The target is the DUF1883 domain-containing protein: MARPNFRYTHYDLKELRAGTTLEISLSSVNNVRLMTGANFQRFTELLDFKYLGGVAKKSPIRIAVPETMHWHLIIDAEGHSGLAESSVKMLPAQPQATLTRKAS

The starting antibody Fv, numbered sequentially along each chain, is: VH: QVQLQQSGPRLVRPSQTLSLTCAISGDSITSSGSTWSWIRQSPSRGLEWLGRTFYLKSWNNKYAVSVESRITVNPDTSRNQFTLQLNSVTPEDTALYYCARRGGDSKMPLVFAYWGQGTLVTVSS VL: QSALTQPASVSGSPGQSITISCTGTSSDIGSSFYVHWYQQHPDKAPKVLLYEDSKRASGVSSRFSGSKSGNTASLTISGLQAEDQADYHCQSYGSSGNYVFGGGTKLTVL

Co-folded model of the target and the binder:
């Protein structure tokens, strides 16, 4: 019997501020996918889904959070030999330089 | 138009197996993006999802923890139907049983938009 | 598996507005999963009313609206009509890949 080699680890990251940087450590090459709750449901139900990230060929890797919202992070073995051991560290968002707006 | 037609016995004795069938018309049980579920309803527990199956390369089953030791959902591609088997029933399994399709609809892919007519099953000695 | 909490019953007079709450946990609604609402008249199967928190299914009156905050979703019916007398169920998704339903709310139009 052939078994799927696709497995995943799910991190429910809760609400994250835009600009927060995720530092992800992996024991081997895996896919790293940051997504919304709706896309997580689509992922688990084998529907089309959207995500940020991709194949992580090195460790650690960093992904910047693009919007302030609730995020889910998936580490998965699709197309790889097995599920990596992983950990996630949140680095604070870098202070953005305050842009001086010109008077219109 | 998708229709789900249920059949099966309405009275089952305790310790026996409850078996229900859901026949599908207007869609294929293997259609992409569709999942096929059994959901039951009782006054005390309301609606309760029991399990589902769907086809992608093979059949993918998932069951609610509360019944996972007793439940099987069996697809039958040749008859375009799927069945519920719930083993070792007790009076607590008395409920109105529905089959339902989630997905297969581009507007509402994450909801149960199609339901069977319901089968009230009584478990009594 | 977790169940979503709804009031067992609510009532209102024609023309009034009513709200039905649906409270989950950090493992379902609180994980920012969508909430869907179903209307069920006696002896009928549930019918999709609202999906993805606040979107109305085809043919559903704008008197029905939905919202969600934290672990709680709400269904509001304005301009209550006799035909709105029914059971209302909320439903979401769980982090374990399961579907969760509320206990249902019986709406009585006085």
């Amino acid at each position: 019997m052939a078994r799927p080699n696709f497995r995943y680890t799910h991190y429910d990251l809760k609400e994250l501020r835009a600009g927060t940087t995720l530092e992800i450590s992996l024991s081997s090459v895996n896919n790293v996918r940051l997504m919304t709750g709706a896309n997580f449901q689509r992922f688990t139900e084998l529907l089309d889904f959207k995500y940020l990230g991709g194949v992580a060929k090195k460790s650690p890797i960093r992904i910047a959070v693009p919007e302030t919202m609730h995020w889910h992070l998936i580490i998965d073995a699709e197309g790889h030999s097995g599920l990596a051991e992983s950990s996630v560290k949140m680095l604070p968002a870098q202070p953005q330089a305050t842009l001086t707006r010109k008077a219109s | 138009q998708v229709q789900l037609q249920q059949s099966g016995p309405r009275l089952v004795r305790p310790s026996q197996t409850l078996s229900l069938t859901c026949a599908i018309s207007g869609d294929s049980i293997t259609s992409s993006g569709s999942t096929w579920s059994w959901i039951r309803q009782s006054p005390s527990r309301g609606l309760e999802w029991l399990g589902r199956t769907f086809y992608l390369k093979s059949w993918n089953n998932k069951y609610a923890v509360s019944v996972e030791s007793r439940i099987t959902v069996n697809p039958d591609t040749s008859r375009n139907q799927f069945t519920l088997q719930l083993n070792s029933v007790t009076p607590e399994d008395t409920a109105l049983y529905y089959c339902a399709r989630r997905g297969g609809d581009s507007k509402m892919p994450l909801v149960f938009a199609y339901w069977g007519q319901g089968t009230l099953v009584t478990v009594s000695s | 598996q977790s169940a979503l909490t709804q009031p067992a019953s609510v009532s209102g007079s024609p023309g009034q507005s009513i709200t039905i709450s649906c409270t989950g946990t950090s493992s379902d609604i609180g994980s920012s999963f969508y909430v869907h609402w179903y209307q069920q008249h006696p002896d009928k199967a549930p019918k999709v009313l609202l999906y993805e928190d606040s979107k109305r299914a085809s043919g559903v009156s704008s008197r029905f609206s939905g919202s969600k905050s934290g672990n709680t979703a709400s269904l509001t019916i304005s301009g209550l009509q006799a035909e709105d007398q029914a059971d209302y169920h909320c439903q979401s998704y769980g982090s374990s890949g399961n579907y969760v339903f509320g206990g249902g709310t019986k709406l009585t139009v006085l």

The structures and binding effects described here, however plausible, are computed predictions, not measurements.

If the binder carried VL S32->G, would its binding get stronger? Yes, it is predicted to, and the swap is kept. In CDR-L1, the serine rests against target H70, whereas glycine only grazes G37, A38 and H70. These contacts do not explain the gain, though glycine's flexibility may help the loop settle.

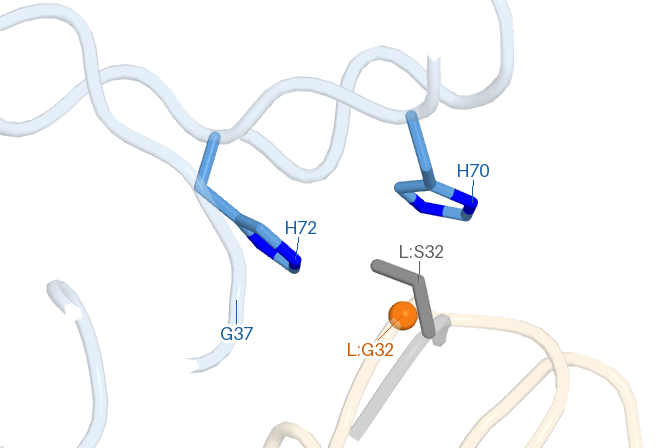
VL S32->G is shown with the old side chain in gray, the new residue in orange and target G37, H70 and H72 in blue. Dashes in these pictures mark polar contacts in a single prediction; the discussion ignores those that don't recur across predictions.

Is VL Y99->T likely to harm binding? Yes, the predicted harm is large, so tyrosine stays. This CDR-L3 residue lies against target E45 and hydrogen-bonds to it. The variant yields no reliable model of the complex, but threonine is probably too short to put its hydroxyl in the same place.

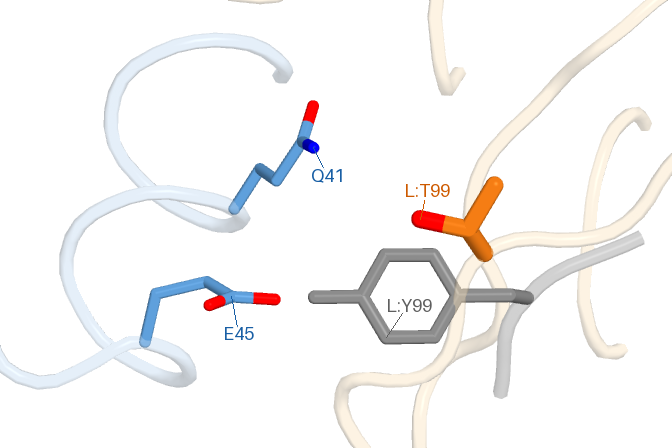
VL Y99->T is shown with target Q41 and E45.

Does the VH G33->N variant hold the target more tightly? Seemingly not; its predicted grip stays similar, and the swap is left behind. The CDR-H1 glycine just brushes target L47, and asparagine finds no lasting partner, which suggests a position on the fringe of the interface.

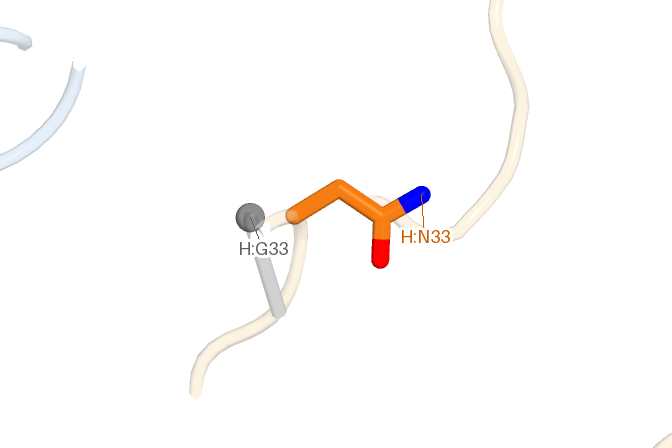
VH G33->N is shown with the old binder laid onto the new pose and no target residue near enough to draw.

Would VL G30->L/F33->H strengthen binding? No, predicted binding weakens instead, and both swaps are dropped. In CDR-L1, the backbone of VL G30 hydrogen-bonds to target H70, while VL F33 sits against target G37 and F40. The variant cannot be placed with confidence. Leucine may restrict the loop, and the more polar histidine may suit that patch poorly, but their effects cannot be separated here.

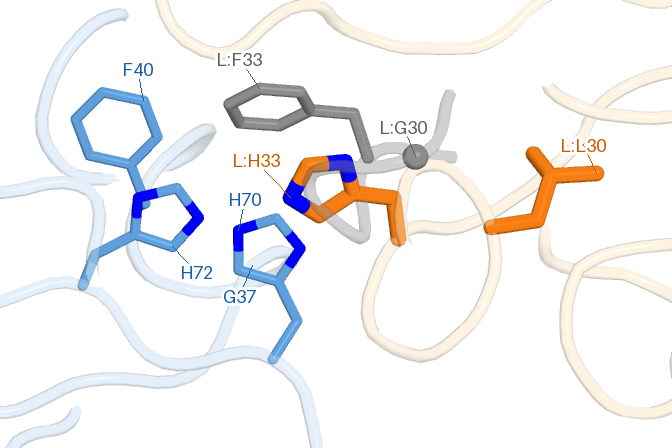
VL G30->L/F33->H is shown with target G37, F40, H70 and H72.

Is VL Y34->S likely to be harmful? Yes, binding is expected to suffer, and tyrosine is retained. This CDR-L1 side chain covers target A38, a small nonpolar residue in a helix. Serine presumably offers too little surface to do the same, although the variant's pose is too uncertain to confirm it.

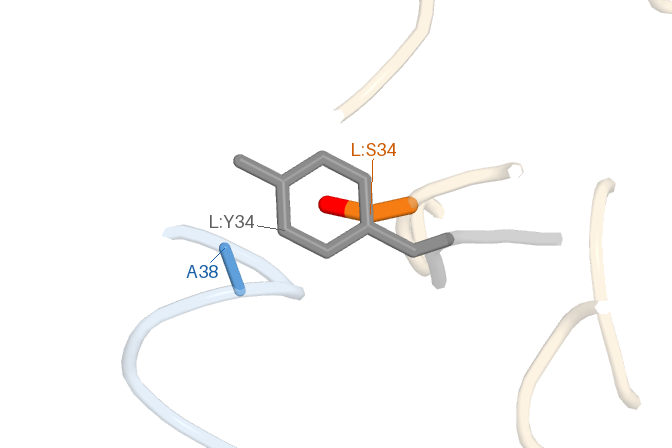
VL Y34->S is shown with target A38.

Does the VL S31->G variant grip more tightly? Seemingly yes, by prediction, and it becomes the best design so far. Glycine gives up the serine's hydrogen bond to target D12 but keeps the backbone bond to H72. Next door in CDR-L1, VL G32 gains a backbone-to-backbone hydrogen bond with target A38. A more pliable loop may fit the helix well enough to outweigh the lost bond.

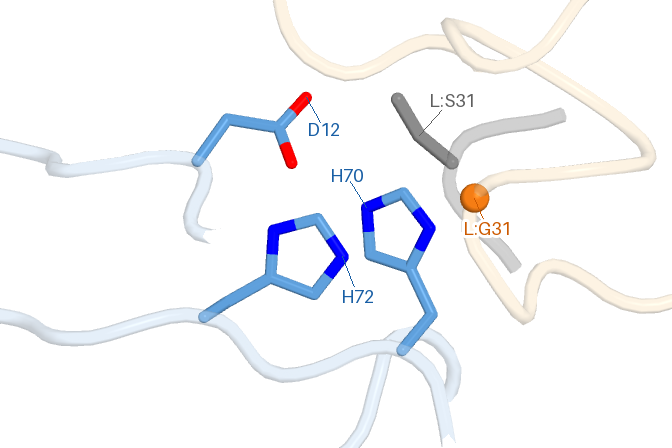
VL S31->G is shown with target D12, H70 and H72.

If the binder carried VH L110->T, would it bind more strongly? No, modelled binding weakens, so leucine stays. From CDR-H3, leucine presses against target Q41, while the smaller, polar threonine only skims Q41, R42, E45 and L47. VH P109 now meets target L47, and VL E52 forms a salt bridge with target R42. These gains apparently fail to offset the looser packing and the loss of the contacts that VH R52, VH F54 and VL Y93 make with target E45.

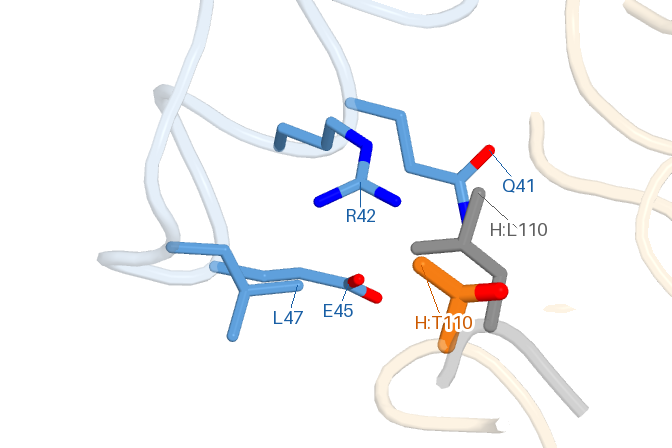
VH L110->T is shown with target Q41, R42, E45 and L47.

Should we expect VL F33->L to hurt binding? Yes, the predicted loss is large, and the swap is rejected. The CDR-L1 phenylalanine spans target G37, F40 and H72, but leucine retains only G37. The hydrogen bonds from VL G32 to target A38 and from VL S95 to target D12 also disappear. Being hydrophobic seems insufficient here: a broad, flat ring probably fits better against the target's own rings.

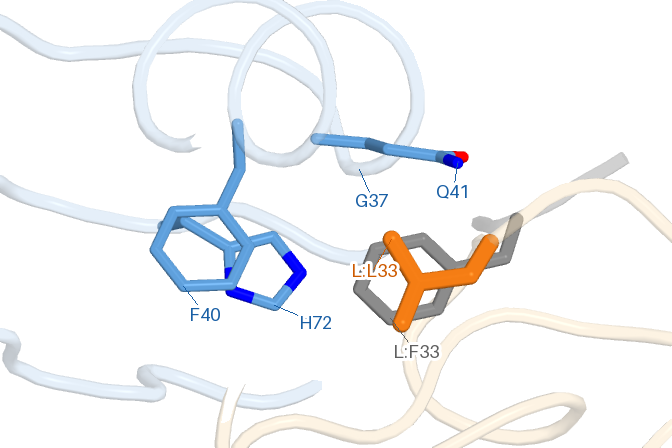
VL F33->L is shown with target G37, F40, Q41 and H72.

Does the VH L110->P variant hold on more firmly? Seemingly not; its computed grip loosens sharply, and leucine again remains. Proline loses the packing against target Q41 and makes no stable contact of its own. As with threonine, contacts from VH R52, VH F54 and VL Y93 to target E45 are lost. Leucine may help seat this whole region, and proline's constrained backbone could add to the damage.

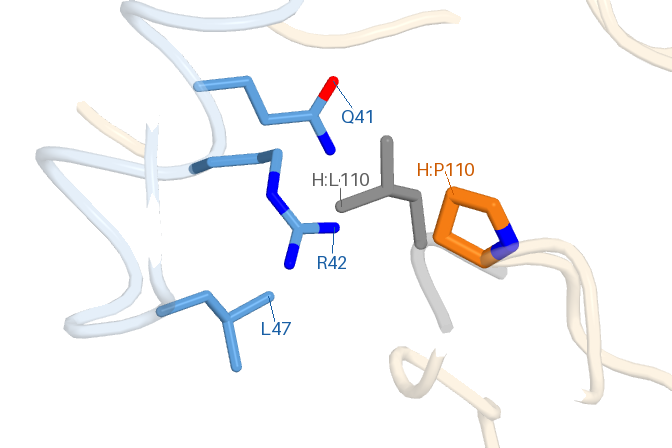
VH L110->P is shown with target Q41, R42 and L47.

Would binding get stronger with VL S95->R? No, it is predicted to weaken, so serine is kept. This CDR-L3 serine hydrogen-bonds to target D12 and, through its backbone, to H10. Arginine instead leans on H10 and forms a salt bridge with D12. Meanwhile, VH R52 and VL Y93 lose their bonds to target E45, and VL G32 loses its bond to target A38. Accommodating the long side chain may cost more elsewhere than the charge pair returns.

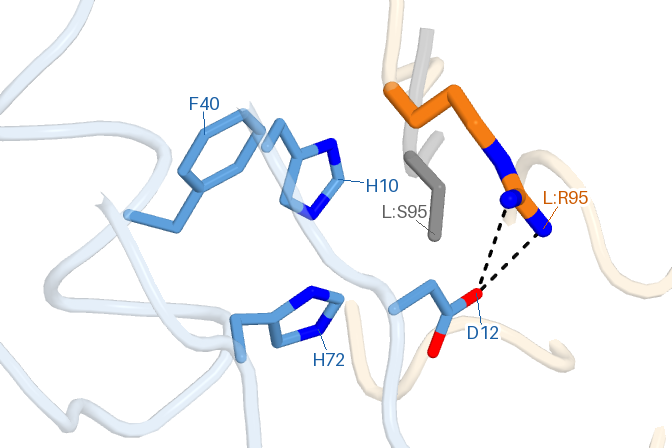
VL S95->R is shown with target H10, D12, F40 and H72.

Is VL Y34->I likely to damage binding? Yes, severely in the prediction, and the swap is discarded. Isoleucine still touches target A38, and VH L110 gains packing against target R42. However, the bonds from VH R52 and VL Y93 to target E45, and from VL G32 to target A38, are gone. Since serine also fares worse, the tyrosine's size and flat shape may help align the surrounding interface.

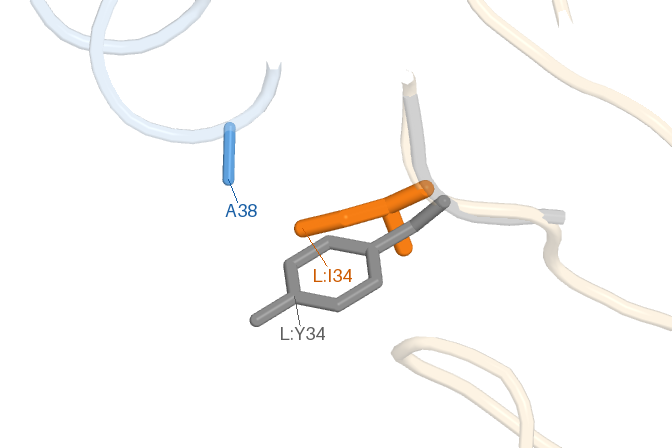
VL Y34->I is shown with target A38.

Does the VL G30->R variant cling more tightly? Seemingly not; its predicted hold is far weaker, so glycine stays. The backbone hydrogen bond to target H70 survives, while VL S95 loses its bond to target D12. That hardly explains so large a drop. CDR-L1 may need glycine's backbone freedom here, which would also fit the earlier variant containing leucine at this position.

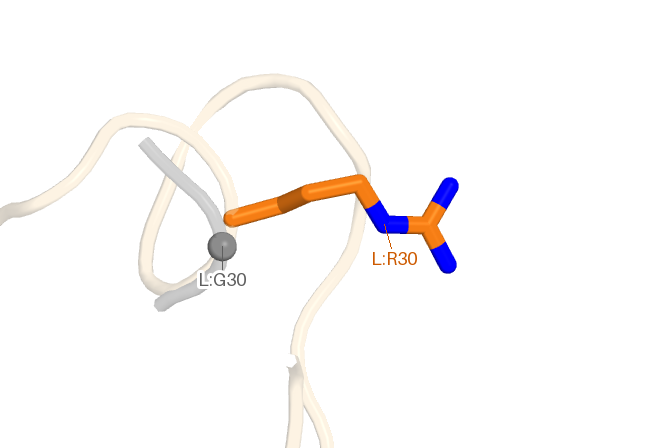
VL G30->R is shown with no target residue close enough to draw.

If the binder carried VH F54->L, would binding strengthen? Yes, it is predicted to, and this variant becomes the best design so far. In CDR-H2, leucine nestles against target E45 and L46 as phenylalanine does, although VL Y93 loses its hydrogen bond to target E45. The contacts give no clear reason for the gain; a smaller aliphatic side chain may simply fit better beside target L46.

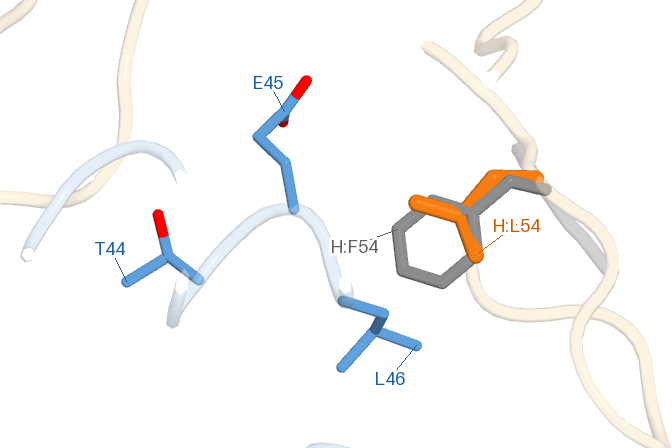
VH F54->L is shown with target T44, E45 and L46.

Is VH T35->S/VL G32->S likely to be harmful? No, it is predicted to be beneficial, and both swaps carry forward. In CDR-H1, threonine scarcely reaches target E45, whereas serine hydrogen-bonds to it. The restored VL S32 makes backbone-to-backbone hydrogen bonds with target G37 and A38, and its hydroxyl bonds to the backbones of target G37 and H70. Glycine is favored here in the starting design, so serine may benefit from now having VL G31 beside it, but neither swap can be credited alone.

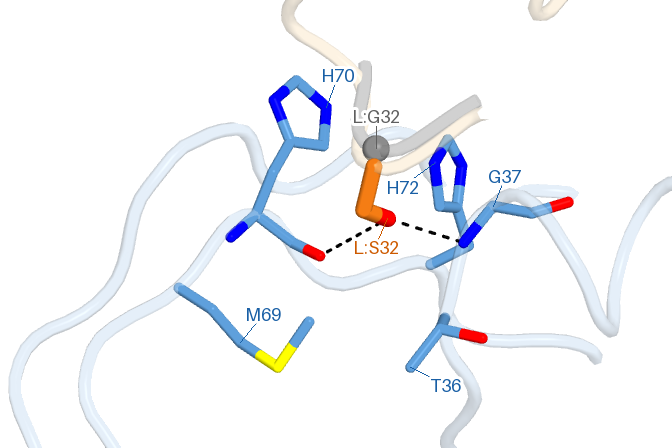
VL G32->S is shown with target T36, G37, M69, H70 and H72.

Does the VH K57->T/N60->W variant hold the target more tightly? Seemingly not; its modelled grip is about the same, and neither CDR-H2 swap is adopted. VH position 57 has no persistent target contact either way. VH N60 lies against target P4 and L46, while tryptophan meets A2, R3 and L46. VH K62 gains a salt bridge with target E45, and VL S32 gains packing against target H70 but loses its bonds to G37 and A38. The gains and losses may roughly cancel.

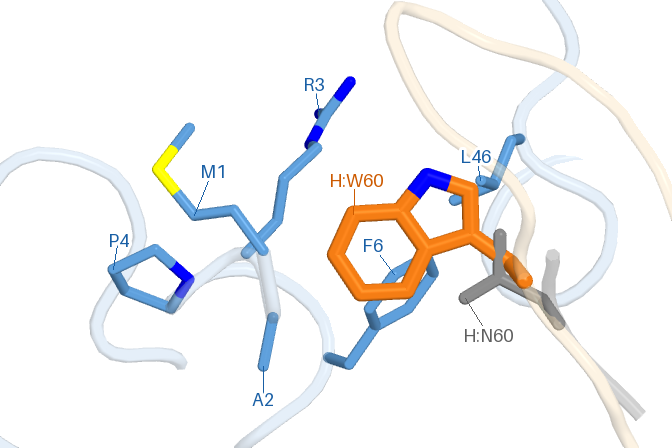
VH N60->W is shown with target M1, A2, R3, P4, F6 and L46.

The best design overall carries VH T35->S/VH F54->L/VL S31->G and is predicted to bind far better than the start: VH: QVQLQQSGPRLVRPSQTLSLTCAISGDSITSSGSSWSWIRQSPSRGLEWLGRTLYLKSWNNKYAVSVESRITVNPDTSRNQFTLQLNSVTPEDTALYYCARRGGDSKMPLVFAYWGQGTLVTVSS VL: QSALTQPASVSGSPGQSITISCTGTSSDIGGSFYVHWYQQHPDKAPKVLLYEDSKRASGVSSRFSGSKSGNTASLTISGLQAEDQADYHCQSYGSSGNYVFGGGTKLTVL

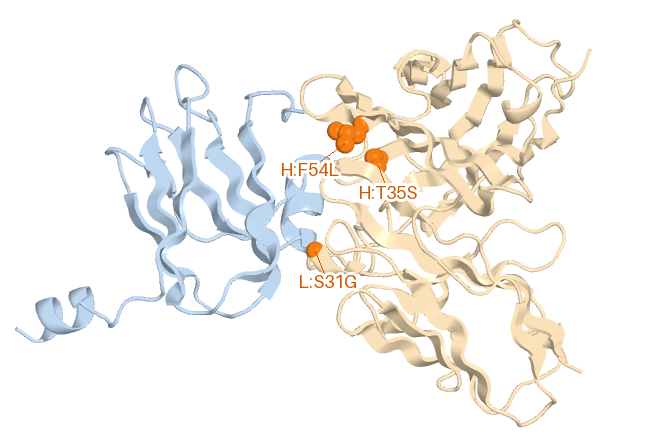
The final complex is shown with the target in pale blue, the binder in pale orange and side chains that differ from the start as orange spheres.

The predictions favor a binder that surrounds target E45 with positive charges from VH R52 and R102 and hydroxyls from VH S35 and VL Y99. Nearby, they favor leucines for packing: VH L54 and L56 against target L46, and VH L110 against target Q41. Aromatic side chains cover the helical surface, with VL F33 on target G37 and F40, VL Y34 on target A38, and VL Y93 on target F40 and Q41.

Along the target's strands, small residues fare best. VL G30 and G31 offer their backbones to target H70 and H72, VL S32 links target H70 to the helix, and VL S95 bonds to target H10 and D12. The predictions argue against bulky residues at VL 30 and 95, against giving up the rings at VL 33, 34 and 99, and against threonine or proline at VH 110. A new salt bridge, on this evidence, need not repay disturbing the contacts already in place.